Reshaping an antibody Fv against a Desulfoluna protein

The target is the Metanogen output domain-containing protein from Desulfoluna, or one domain of it: MESNDPSAWINTILSELSTSKSSDAAAAVENCGRACLKSSEGFEAIRALRASVAHKDDMDLLFDTYKAELYDNRPSLYKKEGAIYLEYADCACGMVTSGKVTHPFLCNCTIGYTRQIFETLFGRPVKVTLLKSILNGDNICLQEITVT

The starting binder is an antibody Fv: VH: EVKLHQSGAELVNPGASVKISCKAPGYSISLGHMEWVKQRPGHGLEWIGEIFNFMGSKNYNEKFKDKATFTADTSSNTAYMQLSSLTSDDSAVYYCAKKSFAYWGQGTTVTVSS VL: DIELTQSPSSMYASLGERVTITCKASQDISNYLNWFQQKPGKSPKTLIYHADKLQDGVPSRFSGSGSGQDYSLIISSLEFEDMGIYYCLQLQKPPFTFGGGTKLELK

In silico complex, binder last:
């Protein structure tokens, strides 16, 4: 083991989890992402934003308010054909940006993070599908979010 | 309304580093993007990059990726840009901006001595 | 990178005159364009965001129009305080880029 570098250990765990045929492995990594969101500064900001909106059953109003107030109306977050799309040009995770964690199964953590954002915003379950991933060799990360 | 307050002017030696601060009293610097811009005298403006601390993301203009480093301190509600390995080309006024450039800081003049 | 070309680079205009400044993008920027003013020795002041929306506190004589690649800033009746340099800025795609500026001087 490289001294005091957990990256090999993390990449090995992700590799082992990726060979599982059970959905439990992906869900466990997603729950890590949910926990990251809940520990972030933004969790309370999303809750406060939802509380500030008068019609909490209006999904379009909630999305538009989130995009305007917390996302600066960036075009990388948009609606198309009844779904929400979120693009990233760079991975947001510190483990990936340090260059040491490279296994694509880590993208389930990002999925969990995004699920927690929009479930907190909408107060309802969402489905997040990873359509493109930098760790899988694409030029961007692209997630599709649908309210269930 | 957001009021951005930047640190004061800097006179620095070539090869040194400088750290510019940007405060947004009453407004979280972690929510939304903090933008950084360079303006040289008599020239236009150049986007250096941005930090979206809530999302853990930093986007650098390729021209500045080896020059600028963005950080944020949530306890002091302050964003920072550090400029390294300074040369005369780095002499400029530097701005922070918030809410998609709706609000601009007052600017920080950096002068790299000859 | 998305290039922004402003026209004219400088101009003289009289009080009360209608002034139009243009900004052409090298590709479609879908109204992700801001206009701002900068006076000598001052920080920029945003006038228009998202191509045609007036920033709070900005006089109504300022307006924006356009779509796709072609955008305009309009001052309906020029006032003395409107002297300065005007810039466009695209926010469609990083790196965000600025026009070269238009210096507006009073006759």
């Amino acid at each position: 083991m490289e001294s005091n570098d957990p990256s090999a250990w993390i990449n090995t765990i992700l590799s082992e989890l990726s060979t599982s045929k059970s959905s439990d492995a992906a869900a466990a990594v997603e729950n890590c992402g949910r926990a990251c969101l809940k520990s972030s500064e933004g969790f309370e900001a999303i809750r406060a934003l939802r509380a500030s909106v008068a019609h909490k059953d209006d999904m379009d109003l909630l999305f538009d308010t989130y995009k305007a107030e917390l996302y600066d109306n960036r075009p990388s977050l948009y609606k198309k054909e009844g779904a929400i799309y979120l693009e990233y040009a760079d991975c947001a995770c510190g483990m990936v940006t340090s260059g040491k964690v490279t296994h694509p199964f880590l993208c389930n953590c990002t999925i969990g993070y995004t699920r927690q954002i929009f479930e907190t915003l909408f107060g309802r379950p969402v489905k997040v599908t990873l359509l493109k991933s930098i760790l899988n060799g694409d030029n961007i990360c692209l997630q599709e979010i649908t309210v269930t | 309304e957001v009021k951005l307050h930047q640190s004061g002017a800097e006179l620095v030696n070539p090869g040194a580093s400088v750290k510019i601060s940007c405060k947004a009293p009453g407004y979280s610097i972690s929510l939304g993007h903090m933008e950084w811009v360079k303006q040289r005298p008599g020239h236009g403006l150049e986007w250096i990059g941005e930090i979206f601390n809530f999302m853990g993301s930093k986007n650098y203009n390729e021209k500045f990726k080896d020059k600028a480093t963005f950080t944020a301190d949530t306890s002091s509600n302050t964003a920072y840009m550090q400029l390294s390995s300074l040369t005369s080309d780095d002499s400029a006024v530097y701005y922070c901006a918030k809410k998609s450039f709706a609000y601009w800081g007052q600017g920080t003049t950096v002068t790299v001595s000859s | 990178d998305i290039e922004l070309t402003q026209s004219p680079s400088s101009m003289y205009a009289s009080l009360g005159e209608r002034v139009t400044i243009t900004c052409k993008a090298s590709q479609d920027i879908s109204n992700y364009l801001n206009w701002f003013q900068q006076k000598p020795g001052k920080s920029p002041k945003t006038l228009i965001y998202h191509a045609d929306k007036l920033q709070d506190g900005v006089p109504s004589r300022f307006s924006g129009s356009g779509s796709g690649q072609d955008y305009s800033l309009i001052i309906s009746s020029l006032e003395f305080e409107d002297m300065g340099i005007y810039y466009c800025l695209q926010l469609q795609k990083p790196p965000f880029t600025f026009g070269g500026g238009t210096k507006l001087e009073l006759k």

Numbering runs sequentially along each chain. Binder residues are labelled heavy-chain or light-chain, and unlabelled residues belong to the target. Every structure and binding outcome here is computed, and none has been measured.

The site combines a largely hydrophobic surface, including L37, L70, Y71 and I117, with acidic E41 and a loop carrying D72, R74 and P75. Initially, heavy-chain L31, F52, F54 and M55 cover the hydrophobic surface. R74 forms salt bridges with heavy-chain E35 and E50 and lies against light-chain F96. Each mutant is compared with the template, the best design so far.

The first mutant combines heavy-chain S57L and S100A, which together are predicted to help binding. Heavy-chain S57 has no stable contact, whereas leucine reaches Y88 and A92, plausibly burying more nonpolar surface. Heavy-chain position 100 only grazes the target either way, although neighbouring heavy-chain K99 gains a hydrogen bond to the E69 backbone. The credit cannot be divided, and both mutations enter the template.

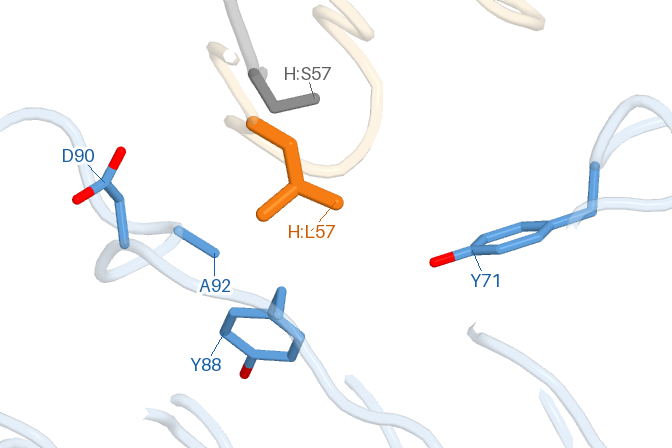
Heavy-chain S57L is shown with Y71, Y88, D90 and A92, the old side chain in gray, the new in orange and the target residues in blue. Throughout, dashed lines are the polar contacts of just the one model drawn; some don't hold up in repeat predictions, and the text doesn't count them.

For heavy-chain L31F with F52G, the predicted effect is unfavorable. The new phenylalanine keeps the leucine's contact with A45 and adds L70, but glycine has no side chain to replace the ring against Y71. Heavy-chain F54 also shifts from L37 and G42 toward L86 and Y88. The lost packing and a more flexible loop probably outweigh the gains, and the template stands.

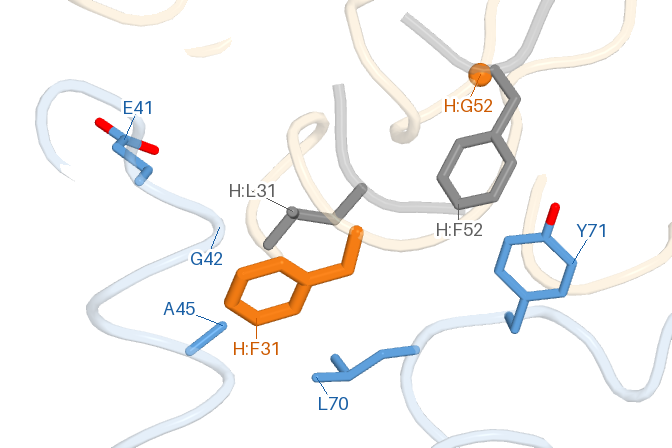
Heavy-chain L31F and F52G are shown with E41, G42, A45, L70 and Y71.

When the binder is modified through heavy-chain S28N and G56L, its predicted affinity holds about steady. Asparagine hydrogen-bonds to E41 just as serine does. The leucine meets A92 and Y113 and makes a backbone hydrogen bond with A92, but heavy-chain L57 loses A92 and heavy-chain K99 loses its bond to E69. These changes appear to cancel, and neither mutation is kept.

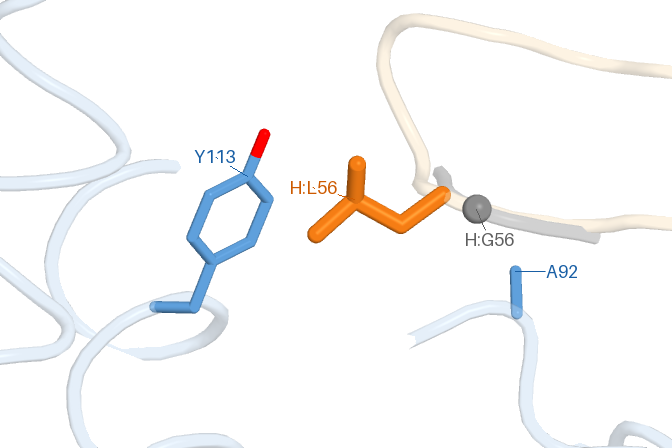
Heavy-chain G56L is shown with A92 and Y113.

Put simply, heavy-chain H33F and M55D are expected to make the binder stick more tightly. Phenylalanine gives up the histidine's side-chain hydrogen bonds to D72 and R74, keeps the backbone bond to D72, and rests against Y71, D72 and R74. Aspartate abandons the methionine's contacts with Y71 and I117, while heavy-chain F54 gains I46 and a backbone hydrogen bond with G42. Better seating of the two rings may outweigh the losses, which include hydrogen bonds to E41. The mutations join the template as a pair.

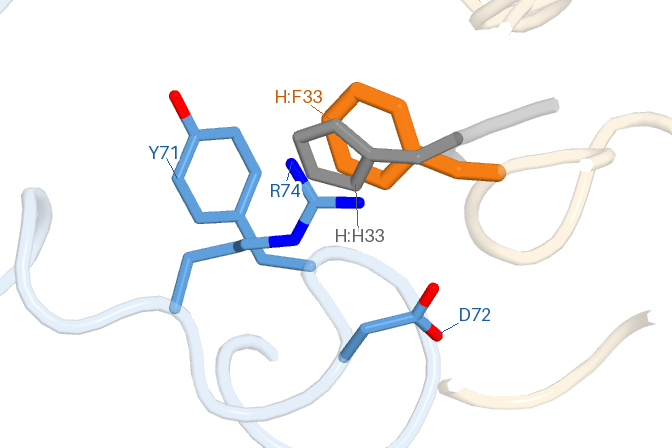
Heavy-chain H33F is shown with Y71, D72 and R74.

Predicted affinity for the light-chain P94L mutant stays about the same. Neither proline nor leucine makes lasting contact with the target in this setting, so the larger side chain seems to have nothing to bury itself against. The template keeps proline.

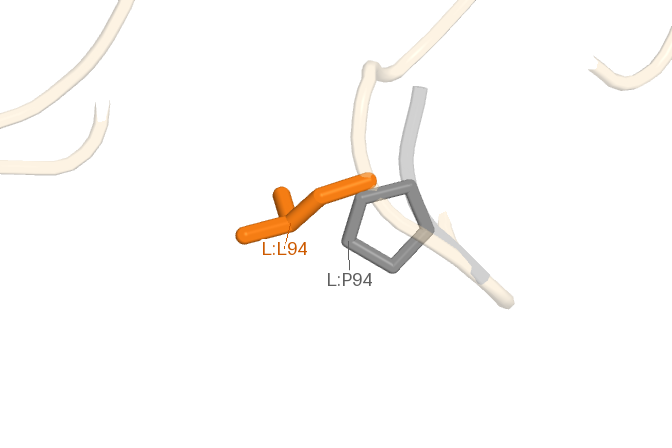
Light-chain P94L is shown with no target residue near enough to draw.

Swapping in heavy-chain F33E and N59Y is predicted to leave a far weaker binder. The mutant cannot be placed reliably on the target, so its contacts are unknown. Heavy-chain N59 has no stable contact to lose, so suspicion falls on the glutamate, which removes a well-packed ring and would put negative charge beside D72. The tyrosine may also contribute, and both are discarded.

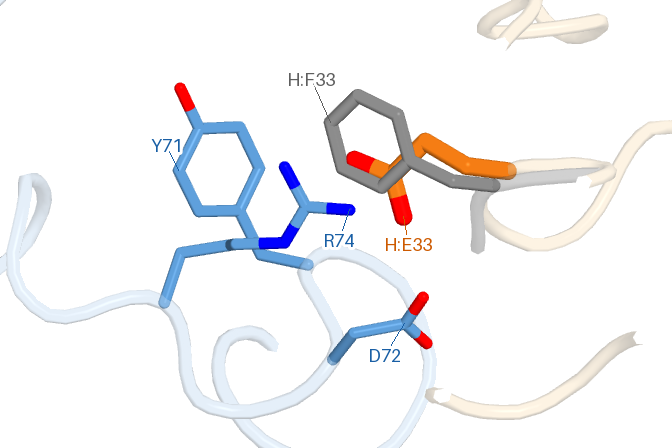
Heavy-chain F33E is laid onto the template's pose beside Y71, D72 and R74.

The next mutant carries heavy-chain S30A, F33Y and N53P, which together hurt predicted binding. Tyrosine preserves the contacts with Y71 and R74 and the backbone bond to D72, but no longer packs against D72. Alanine and proline each lose a faint contact with E41. The added hydroxyl may fit poorly, or proline may constrain its loop, but these small contact changes do not identify the cause. The template is unchanged.

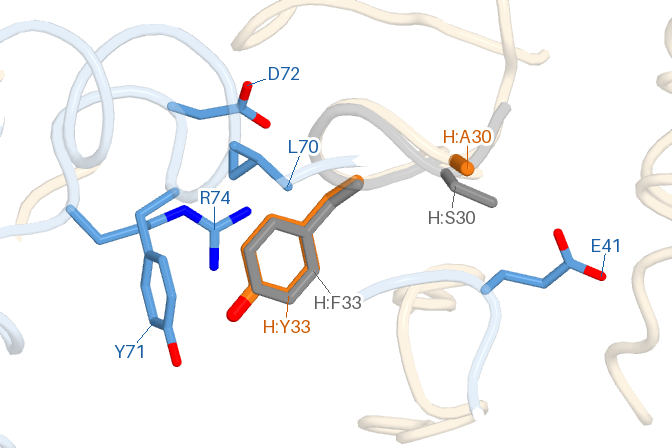
Heavy-chain F33Y and S30A are shown with E41, L70, Y71, D72 and R74.

For heavy-chain S30L with light-chain Q92W and P94L, the prediction is essentially no effect. Heavy-chain L30 and light-chain W92 turn glancing contacts into packing against E41 and P75, respectively, while light-chain L94 remains out of reach. Heavy-chain F54 gains L70 but loses its backbone bond with G42. Added contact does not guarantee a better design, and this mutant is set aside.

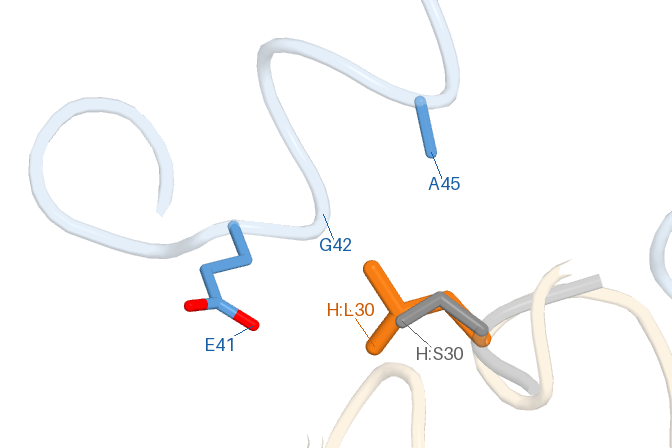
Heavy-chain S30L is shown with E41, G42 and A45.

With light-chain Y32W and F96L, the binder's modelled affinity falls. Tryptophan keeps the tyrosine's contact with P75 and adds N73, but leucine only brushes R74, where phenylalanine sits firmly. Aromatic rings suit the flat, positively charged end of arginine, so losing this one is a likely cause. Heavy-chain F54 also loses I117. Neither mutation is retained.

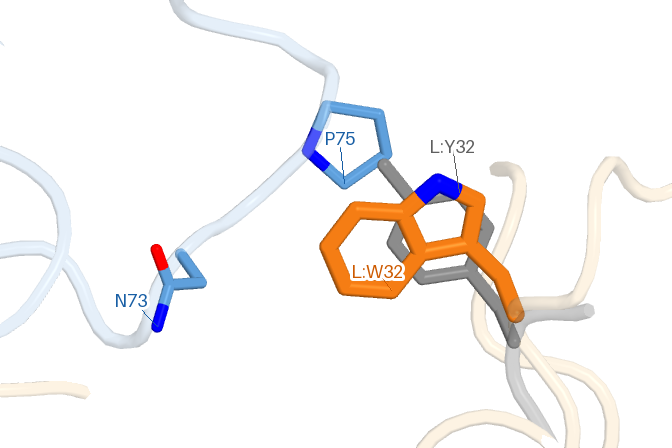
Light-chain Y32W is shown with N73 and P75.

In plain terms, heavy-chain F54E is predicted to make the binder stick far less tightly. Phenylalanine nestles among L37, G42, I46 and I117 and has a backbone hydrogen bond with G42, while glutamate holds none of these contacts. This single mutation isolates the position's importance. A carboxylate presumably cannot recover the cost of shedding water in such a nonpolar patch, and the template keeps its ring.

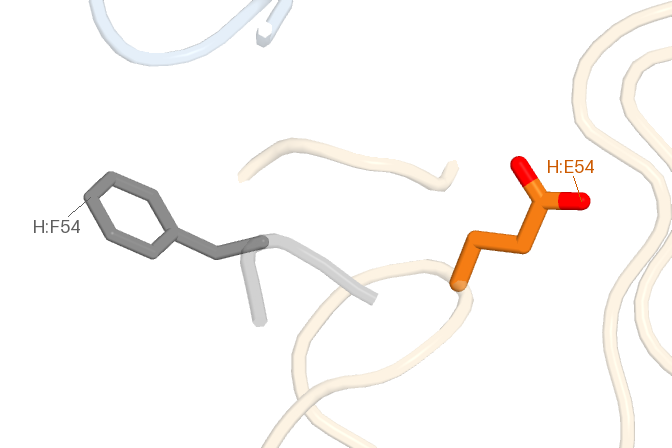
Heavy-chain F54E is shown with the template laid onto the mutant's pose and no target residue near enough to draw.

Predicted affinity for the heavy-chain S30D mutant goes down sharply. Serine only skims E41 and L70, whereas aspartate presses its negative charge close to that of E41. Repulsion is the likely explanation, and the disturbance seems to spread, since heavy-chain F54 loses I117. The mutation is dropped.

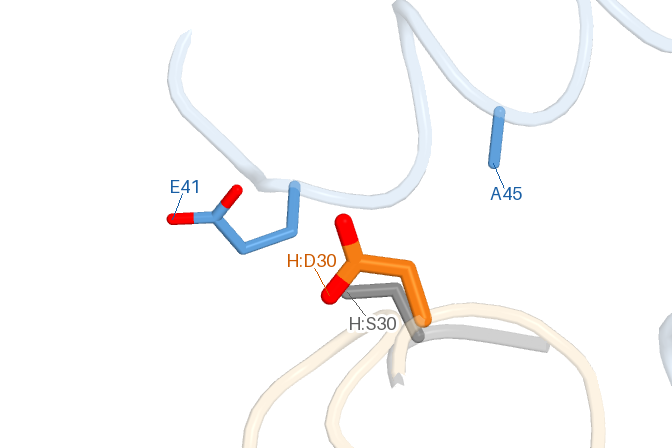
Heavy-chain S30D is shown with E41 and A45.

Introducing heavy-chain F33L and F54L is expected to leave a much weaker binder. Heavy-chain L33 keeps the same partners as the ring it replaces. Heavy-chain L54 retains G42 and I46 and touches Y66, but loses L37, I117 and the backbone bond with G42. Leucine is hydrophobic but may be too small to span this patch, although either mutation could contribute. Both phenylalanines stay.

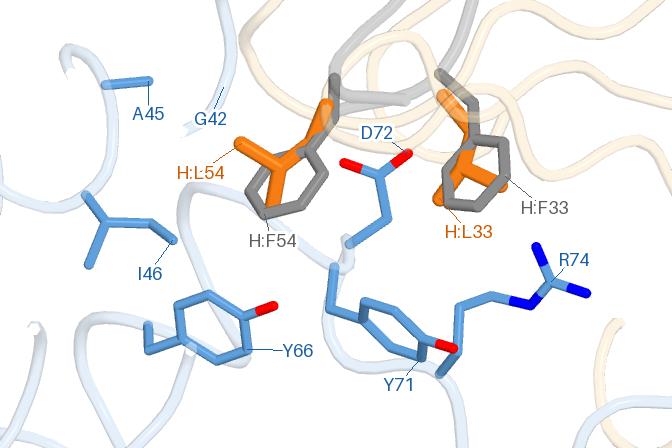
Heavy-chain F54L and F33L are shown with G42, A45, I46, Y66, Y71, D72 and R74.

Another mutant combines heavy-chain S30L and N53S with light-chain Q92W, which helps predicted binding. As before, leucine lies against E41 and tryptophan against P75, where the original residues make only faint contact. The leucine adds surface without charge, and proline stacks well on aromatic rings. Heavy-chain S53 loses the asparagine's slight touch on E41, so any benefit from it is probably indirect. Light-chain Y32 also gains a hydrogen bond to the N73 backbone. All three mutations enter the template.

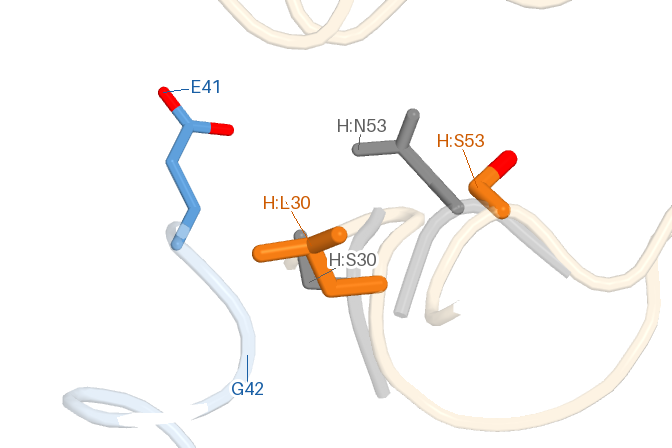
Heavy-chain S30L and N53S are shown with E41 and G42.

For light-chain P94L on this new template, the predicted effect is favorable. Proline has no stable contact and leucine merely grazes A89, but heavy-chain D55 and L57 both gain packing against Y88, suggesting a subtle repositioning. The mutation is kept, and its earlier neutral result shows how much context matters. This design also differs from the neutral triple mutant only by heavy-chain N53S, which supports a role for that serine.

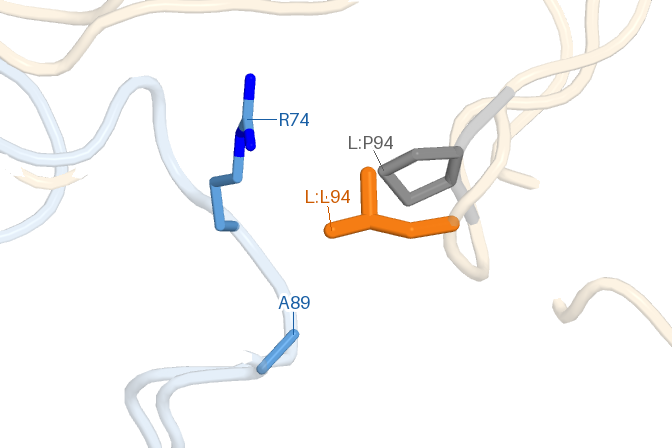
Light-chain P94L is shown with R74 and A89.

When heavy-chain N59I is introduced, computed affinity falls. Asparagine lightly touches A89 and D90, and isoleucine only D90, while heavy-chain D55 and L57 both lose Y88. The branched, nonpolar side chain may unsettle this part of the loop, and the template keeps asparagine.

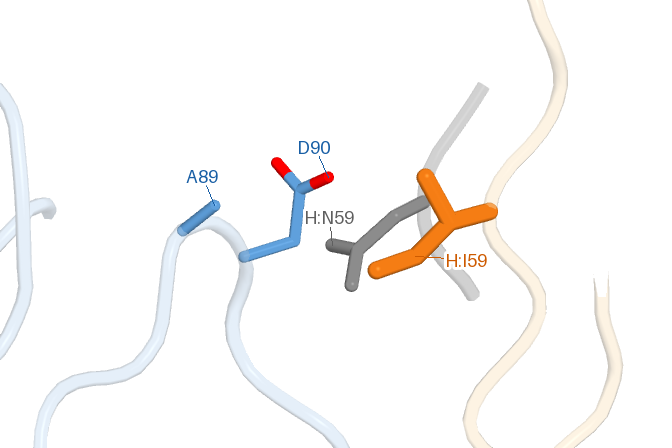
Heavy-chain N59I is shown with A89 and D90.

The best design therefore carries heavy-chain S30L, H33F, N53S, M55D, S57L and S100A with light-chain Q92W and P94L. Its interface is modelled with confidence, and it is predicted to bind far better than the starting Fv.

Its sequence is: VH: EVKLHQSGAELVNPGASVKISCKAPGYSILLGFMEWVKQRPGHGLEWIGEIFSFDGLKNYNEKFKDKATFTADTSSNTAYMQLSSLTSDDSAVYYCAKKAFAYWGQGTTVTVSS VL: DIELTQSPSSMYASLGERVTITCKASQDISNYLNWFQQKPGKSPKTLIYHADKLQDGVPSRFSGSGSGQDYSLIISSLEFEDMGIYYCLQLWKLPFTFGGGTKLELK

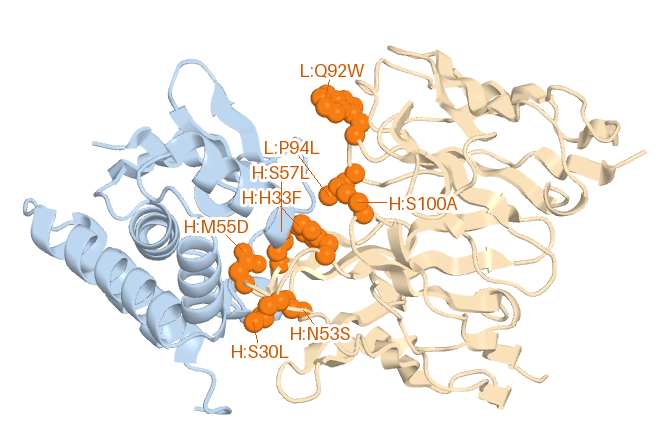
The whole final complex is shown with the target pale blue, the binder pale orange and the side chains that differ from the start as orange spheres.

Against this target, the predictions favor an aromatic core. The clearest requirement is heavy-chain F54, set among L37, G42, I46, L70 and I117. Mutants with several changes also support heavy-chain F33 against Y71 and R74, heavy-chain F52 against Y71, and light-chain F96 against R74. Heavy-chain E35 and E50 supply salt bridges to that arginine, though neither is tested by mutation.

Around this core, the favored combination places heavy-chain L30 on E41, heavy-chain D55 and L57 on Y88 and A92, and light-chain Y32 and W92 on P75. Heavy-chain S53 and light-chain L94 appear to assist indirectly. The predictions argue against shrinking the core rings, putting charge into the hydrophobic patch, bringing an acidic side chain up to E41, or replacing polar heavy-chain N59 with isoleucine.